A leucine on one of the target's strands lay at the centre of the binding site, with basic residues nearby and histidine-rich loops around it. The target was an HNH endonuclease signature motif containing protein from Nocardioides, possibly a single domain of it, and the binder was a 113-residue nanobody. All structures and binding outcomes here were computed, not measured.

Target: MGRVGTTHTPVTADTIRTWCGTADHLVIKPVIDLHDHIHVDAYEVPDRIKEHLTLRDHTCVFPWCTRPAQSCDTDHVHPFESGGETSTDNTAPLCRRHHRAKAHGRWKLTALSPGSYLWRTPHGLHLRRDHTGTTLLPTSGHT

Starting nanobody: EVQLVESGGGVVQPGGSLRLSCVASRIDYDLDVMAWYRQTPGNQRDWLATIIGGDIAYYADSVKGRFTVSRDNAKNTVYLQMNSLRPEDTALYYCRDKDNGYWGQGTLVTVSS

Folding the sequences together gives this model.
Amino acid sequence: MGRVGTTHTPVTADTIRTWCGTADHLVIKPVIDLHDHIHVDAYEVPDRIKEHLTLRDHTCVFPWCTRPAQSCDTDHVHPFESGGETSTDNTAPLCRRHHRAKAHGRWKLTALSPGSYLWRTPHGLHLRRDHTGTTLLPTSGHT
Amino acid sequence: EVQLVESGGGVVQPGGSLRLSCVASRIDYDLDVMAWYRQTPGNQRDWLATIIGGDIAYYADSVKGRFTVSRDNAKNTVYLQMNSLRPEDTALYYCRDKDNGYWGQGTLVTVSS
């Protein structure tokens, strides 16, 4: 985060309390910068990444799924065992049912960009999932 | 084993253009979902663009309208066309296979004012 001239410093809860210290009924919510890329050198996904994903994705990222992200497993999009990072770029919320669908290899998940996902079905259909919902993409004729 | 190789980096004036290329070491390797990233010293890699197949592309807001990702299936090559370059575009640029997680070694782009 220490880039000169482009550094973003989130406003902390402590700073907000100082500014609003006379309020009787102040609700302070921490600011999470969704532009942050968070990475750790371990398999276990820290709470900071899970909180980031909850704000970024809101729900399970399987097509048309609405399970809240808080109720989901945190999936390594590219598996940790295969060299996948534990990072905000390589993790996404999946409910247990859809986590198993990916794990069994019948549905393939690829992260396209932060908060945007490509799902490939067992029958070759391509579906994009993002904050606007799920969209069927044209089938590519690659050979 | 597969290696991704970027090329086309160099030094360019502000407002200039460069085209980066990314190829796989094996001709039969499928470059289905490919992305471009960049990294400045002391910072994490920033996502720039993703291409699915030959023509479906997504861009980060910071480069939308200036950068174009494309693919030539006959050459099995993914390109990043960078136009209207700015000093803040100076970085090491990487391509990545999004399905298998492979990274290239990077190609340096320097935009000097």
């Amino acid at each position: 985060m220490g880039r000169v001239g482009t550094t973003h410093t989130p406003v902390t809860a402590d700073t907000i309390r100082t500014w609003c210290g006379t309020a009787d009924h102040l609700v302070i919510k921490p600011v999470i910068d969704l532009h942050d890329h968070i990475h750790v050198d371990a398999y276990e996904v820290p709470d900071r990444i899970k909180e980031h994903l909850t704000l970024r994705d809101h729900t399970c990222v399987f097509p048309w799924c609405t399970r809240p992200a808080q109720s989901c497993d945190t999936d390594h999009v590219h598996p940790f065992e295969s060299g996948g990072e534990t990072s905000t770029d390589n993790t996404a919320p999946l409910c247990r049912r859809h986590h198993r669908a990916k794990a069994h290899g019948r549905w393939k998940l690829t992260a396209l960009s932060p908060g945007s996902y490509l799902w490939r079905t067992p029958h070759g259909l391509h579906l994009r999932r993002d904050h606007t919902g799920t969209t069927l993409l044209p089938t590519s004729g690659h050979t | 084993e597969v290696q991704l190789v970027e090329s086309g980096g160099g030094v360019v004036q502000p407002g200039g253009s460069l085209r980066l290329s990314c190829v796989a070491s094996r001709i039969d390797y499928d470059l289905d979902v490919m992305a471009w990233y960049r990294q400045t010293p002391g910072n994490q890699r920033d996502w720039l663009a993703t291409i699915i197949g030959g023509d479906i592309a997504y861009y980060a807001d910071s480069v939308k309208g200036r950068f174009t990702v494309s693919r030539d299936n006959a050459k099995n090559t993914v390109y990043l066309q960078m136009n209207s370059l700015r000093p803040e575009d100076t970085a090491l640029y990487y391509c990545r296979d999004k399905d298998n997680g492979y990274w290239g070694q990077g190609t340096l782009v320097t935009v000097s004012s």

Numbering is sequential along each chain rather than by an antibody scheme. That leucine, Leu112, was met by the binder's framework Trp47 and by Thr50, Ile52 and Tyr58 of CDR2. Binder Asp32 (CDR1) and Asp99 (CDR3) formed salt bridges with target Arg120. Each candidate was made by mutating the incumbent, the best nanobody so far, and was compared with it.

With isoleucine 56 to tyrosine in CDR2, predicted binding was preserved. Isoleucine had rested against target Pro138, and the larger ring also reached His126 and Thr139. However, the pose shifted and binder Tyr58 lost its hydrogen bond to target Arg128, perhaps offsetting the gain. The mutation was not kept.

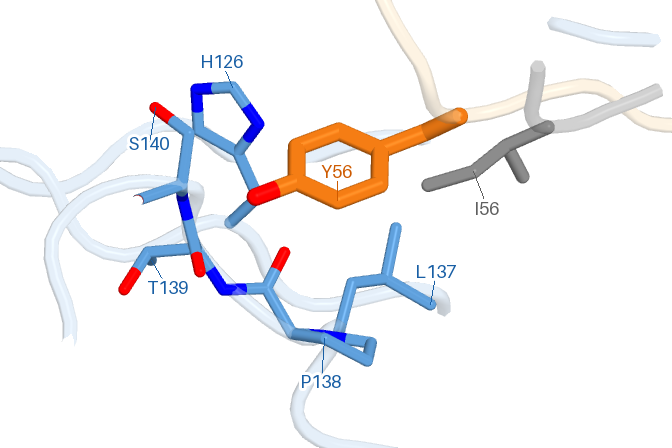
Isoleucine 56 to tyrosine near target His126, Pro138 and Thr139, with the old side chain gray, the new one orange and target residues blue. Dashes in these pictures mark polar contacts in a single prediction; only those that persist from model to model count as bonds in the text.

The candidate combining isoleucine 52 to valine with tyrosine 58 to leucine was probably as good a binder as the incumbent. Val52 kept target Leu118 but exchanged Leu112 for His126. Leu58 retained the hydrophobic contact with Leu112 and gave up Arg128, while binder Asp99 no longer lay against target Lys108. The incumbent stayed.

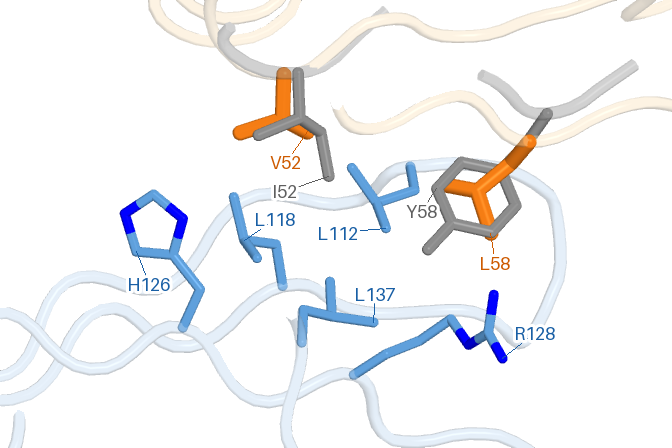
Isoleucine 52 to valine and tyrosine 58 to leucine beside target Leu112, Leu118, His126 and Arg128.

After aspartate 32 to tryptophan and threonine 50 to glutamate, predicted affinity turned out lower. No reliable complex emerged. Tryptophan could not replace the salt bridge to target Arg120, and glutamate put a charge where threonine had touched Leu112 and hydrogen-bonded to its backbone. Either could have been responsible.

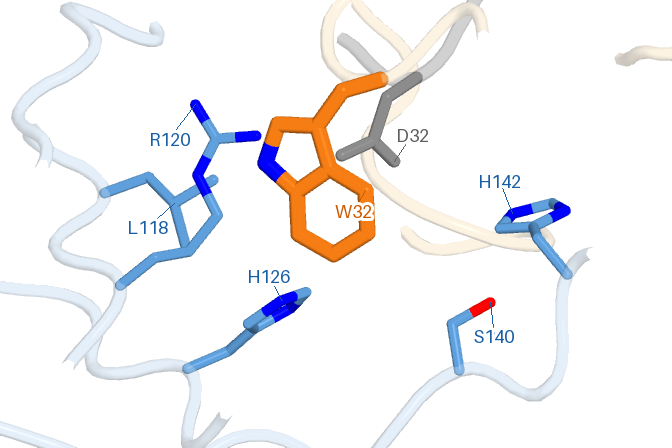
Aspartate 32 to tryptophan, laid onto the earlier design's pose, near target Leu118, Arg120 and His126.

Tyrosine 58 to valine was computed to be negative for binding. The nanobody could not be placed with confidence. Tyrosine had spanned target Leu112 and Arg128, and the short, beta-branched valine may have lacked the reach that leucine still offered.

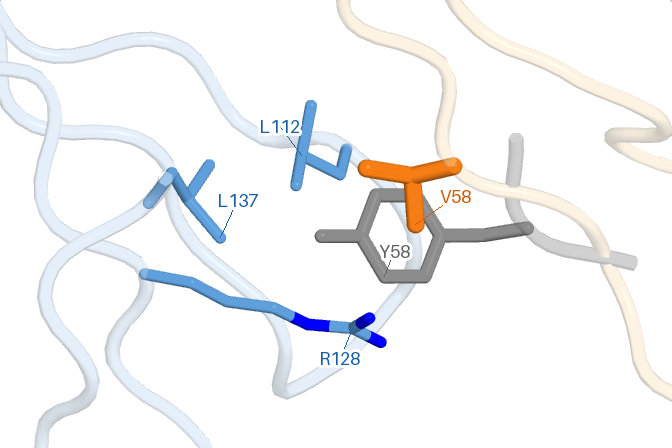
Tyrosine 58 to valine beside target Leu112, Arg128 and Leu137.

The candidate with isoleucine 56 to leucine and asparagine 100 to aspartate was expected to bind more weakly than the incumbent. Its placement was uncertain. Ile56 had contacted target Pro138, and Asn100 in CDR3 had bonded to His78 through its own backbone. Both contacts seemed chemically possible after mutation, so they did not explain the result.

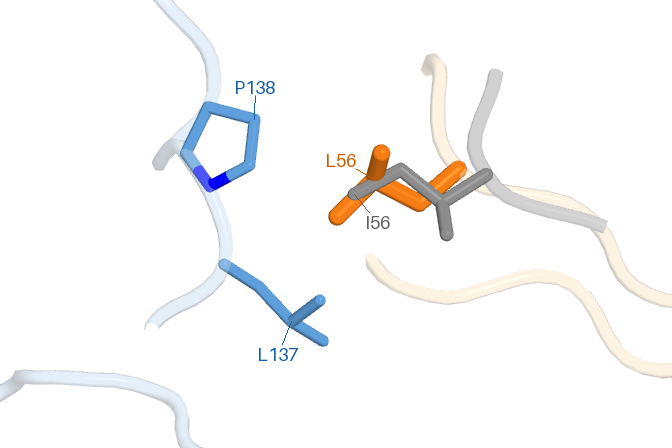
Isoleucine 56 to leucine beside target Leu137 and Pro138.

Modelled binding was maintained under glycine 53 to leucine in CDR2. Glycine had only grazed target Ser140 and His142, whereas leucine settled against His142. Added contact at the end of the target chain apparently counted for little, and glycine remained.

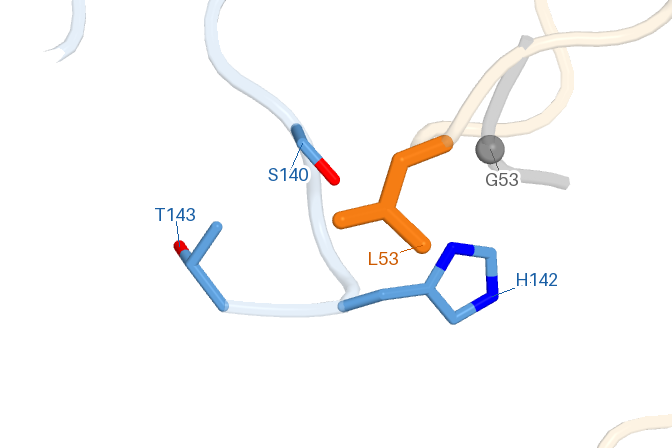
Glycine 53 to leucine near target Ser140, His142 and Thr143.

Tyrosine 58 to leucine, now alone, probably gave a binder equal to the incumbent. Leucine again held target Leu112 without touching Arg128, which suggested that the tyrosine's hydrogen bond was dispensable. It was not adopted.

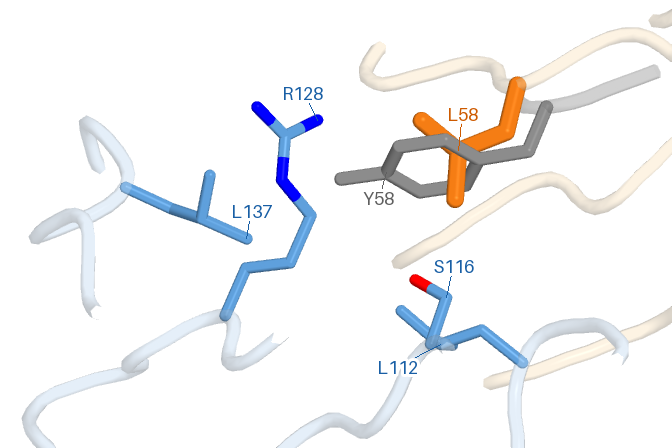
Tyrosine 58 to leucine near target Leu112, Ser116 and Arg128.

Following tyrosine 58 to tryptophan, computed affinity was essentially unchanged. The indole lay against target Arg128, a common partner for aromatic rings, but lost the hydrogen bond and the Leu112 contact. Either neighbour seemed sufficient, and tyrosine was retained.

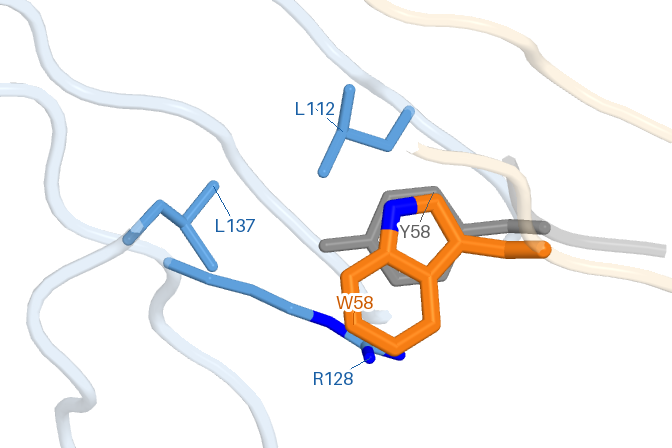
Tyrosine 58 to tryptophan near target Leu112, Arg128 and Leu137.

For glycine 53 to proline with isoleucine 56 to tryptophan, the computed effect on binding was flat. Pro53 reached target His126, and Trp56 added Leu137 and a hydrogen bond to the Pro138 backbone. Possibly cancelling these gains, the binder lost the Asp32 salt bridge, the Ile52 contact with target Leu112 and the Tyr58 hydrogen bond. Neither mutation was carried forward.

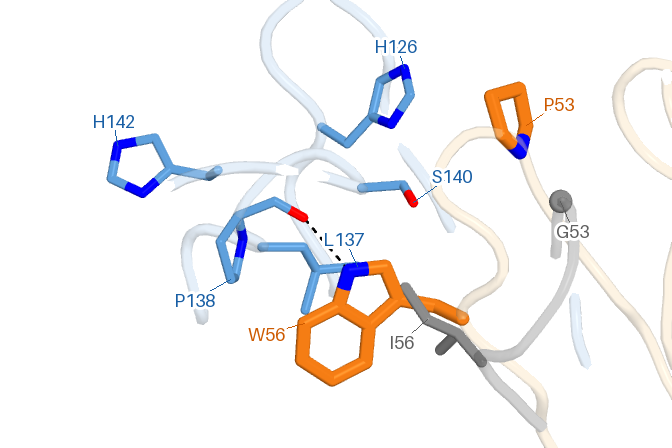
Glycine 53 to proline and isoleucine 56 to tryptophan near target His126, Leu137 and Pro138.

Valine 33 to glutamate with threonine 50 to asparagine was predicted to bind far more weakly than the incumbent. No dependable pose was found. Val33 in CDR1 had sat against target Thr110, and Thr50 against Leu112. More polar side chains may have been costly to bury against this strand, though their effects were not separated.

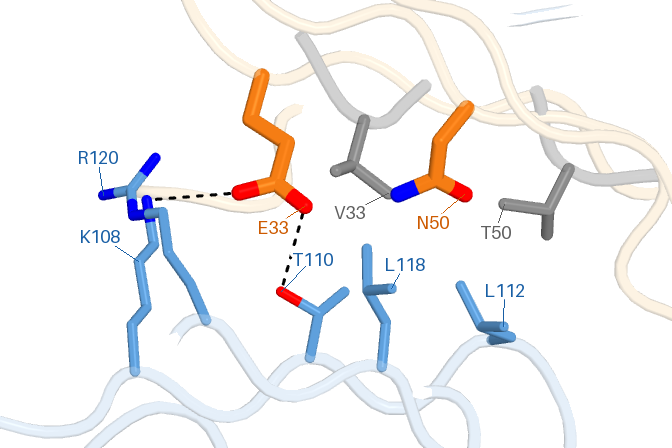
Valine 33 to glutamate and threonine 50 to asparagine near target Thr110, Leu112 and Arg120.

With tyrosine 58 to lysine, predicted binding held level. The flexible chain left target Leu112 and Arg128 for Ser113 and Ser116, so neither original contact appeared essential. Only valine had been penalised here, perhaps for its shortness or branching. The incumbent was unchanged.

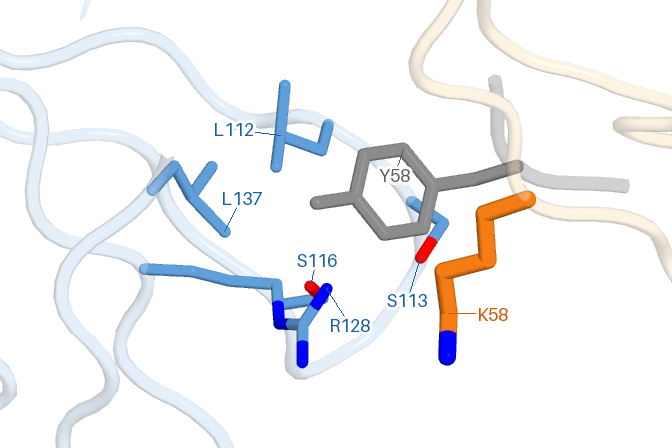
Tyrosine 58 to lysine near target Leu112, Ser113, Ser116 and Arg128.

The glycine 54 to serine candidate was likely to bind as well as the incumbent. This CDR2 glycine had merely brushed target Ser140, and serine found no lasting partner. Glycine was kept.

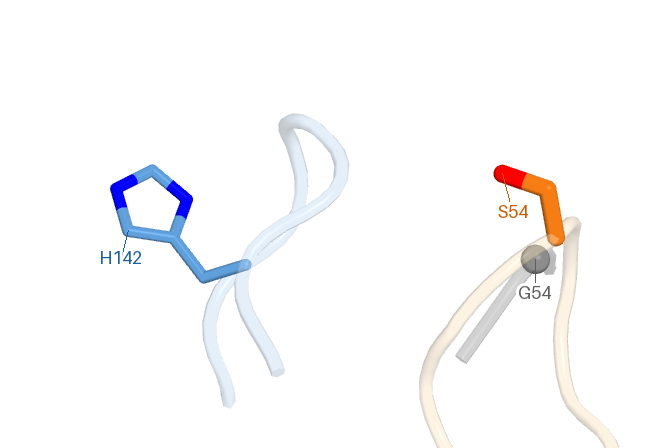
Glycine 54 to serine near target His142.

Following threonine 50 to aspartate and glycine 54 to tyrosine, predicted affinity was much lower. The complex was left poorly defined. Aspartate placed a charge by target Leu112, while tyrosine added bulk where there had been little contact. Every replacement of Thr50 had accompanied a predicted loss, which implicated that position, although none was tested alone.

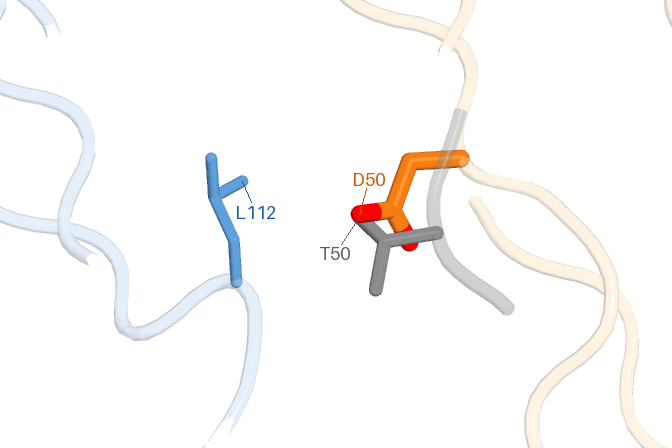
Threonine 50 to aspartate beside target Leu112.

Glycine 53 to tyrosine was computed to be positive for binding. Where glycine had made only glancing contact, the ring lay against target His126 and Thr139 and hydrogen-bonded to His126, although binder Ile52 eased away from Leu112. A ring bearing a hydroxyl plausibly suited this polar patch better than leucine or proline had. This candidate became the incumbent.

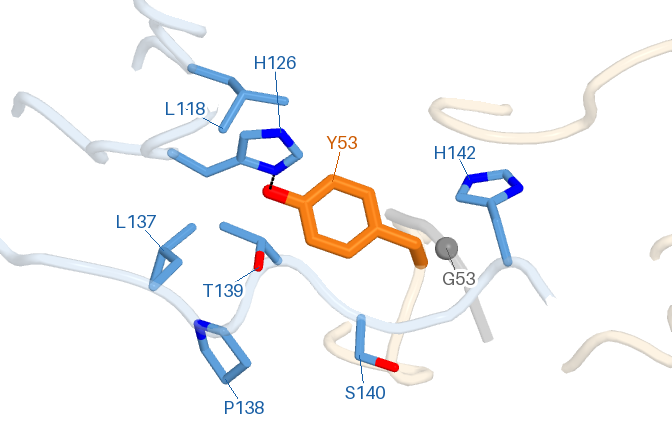
Glycine 53 to tyrosine near target His126, Pro138, Thr139 and Ser140.

The candidate with lysine 98 to valine and asparagine 100 to tyrosine was expected to bind much more weakly than the new incumbent. No trustworthy pose resulted. In CDR3, Lys98 had lightly touched target Asp89, Thr110 and Ala111, and the Asn100 backbone had bonded to His78. Losing a positive charge near Asp89 or crowding the loop might have mattered, but the contacts did not settle it.

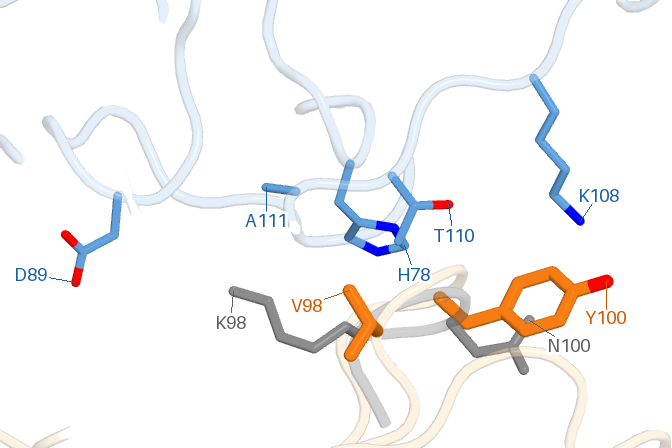
Lysine 98 to valine and asparagine 100 to tyrosine near target His78, Asp89, Thr110 and Ala111.

With isoleucine 52 to leucine and aspartate 99 to glycine, predicted binding was greatly improved. Leu52 restored close contact with target Leu112. Gly99 surrendered salt bridges to target Lys108 and Arg120 and a hydrogen bond to Thr110, instead bonding to Lys108 through its own backbone.

The pose shifted, bringing binder Val33 onto target Leu112, Tyr58 onto Ser113, and Tyr53 into a hydrogen bond with the Pro138 backbone. Binder Tyr58 no longer rested on Arg128, and Asn100 released target His78. A closer fit around Leu112 may have outweighed the lost salt bridges, but neither mutation could be credited alone. Both passed into the incumbent.

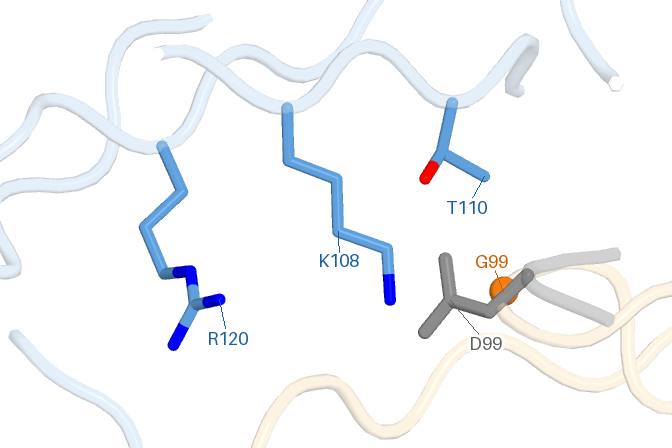
Aspartate 99 to glycine near target Lys108, Thr110 and Arg120.

Tyrosine 53 to leucine probably gave a far weaker binder than this incumbent. Leucine still touched target His126 but lost Thr139, Ser140 and the hydrogen bonds to His126 and the Pro138 backbone. The pose moved, and binder Gln44, Trp47 and Gly99 lost their contacts with target His39, Pro114 and Lys108, respectively. Leucine had earlier only matched glycine, so the tyrosine's particular chemistry, beyond mere bulk, appeared to anchor the loop. Tyrosine stayed.

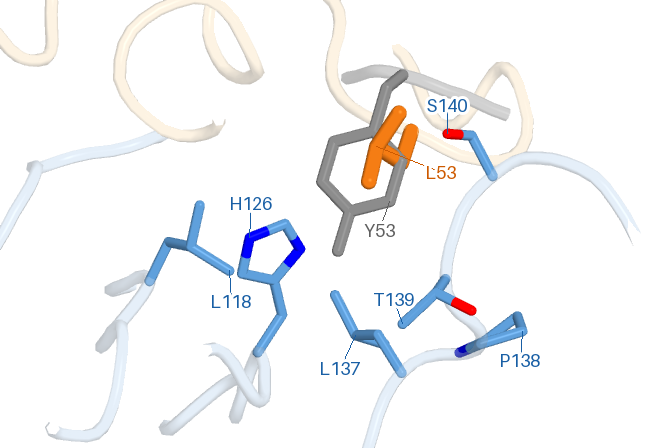
Tyrosine 53 to leucine near target His126, Pro138, Thr139 and Ser140.

The best design overall carried isoleucine 52 to leucine, glycine 53 to tyrosine and aspartate 99 to glycine. It was predicted to bind far better than the starting nanobody, with a confidently modelled interface.

Final nanobody: EVQLVESGGGVVQPGGSLRLSCVASRIDYDLDVMAWYRQTPGNQRDWLATILYGDIAYYADSVKGRFTVSRDNAKNTVYLQMNSLRPEDTALYYCRDKGNGYWGQGTLVTVSS

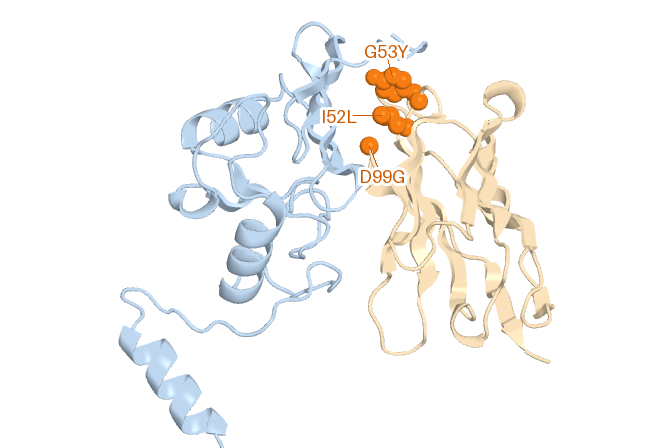
The final complex, with the target pale blue, the binder pale orange and side chains that differ from the start as orange spheres.

The predictions favored a snug, uncharged surface around target Leu112, supplied by binder Val33, Thr50 and Leu52, with Trp47 covering target Ser113 and Pro114. The clearest single preference was tyrosine at binder position 53, hydrogen-bonding to target His126 and the Pro138 backbone. Glycine at 99 was favored together with Leu52, so salt bridges from that position were not required. Binder Asp30 instead paired with target Arg120, Lys98 bonded to the Ala111 backbone, and framework Gln44, Arg45 and Asp61 met the target loop bearing His35, His37 and His39.

Binder position 58 accepted several longer side chains, and larger rings at 56 brought no predicted gain. The predictions argued against valine at 58 and against trading Tyr53 for leucine. Less certainly, because the evidence came from paired mutations, they disfavored acidic or amide side chains at 50, glutamate at 33, tryptophan at 32, and replacing Lys98 or Asn100.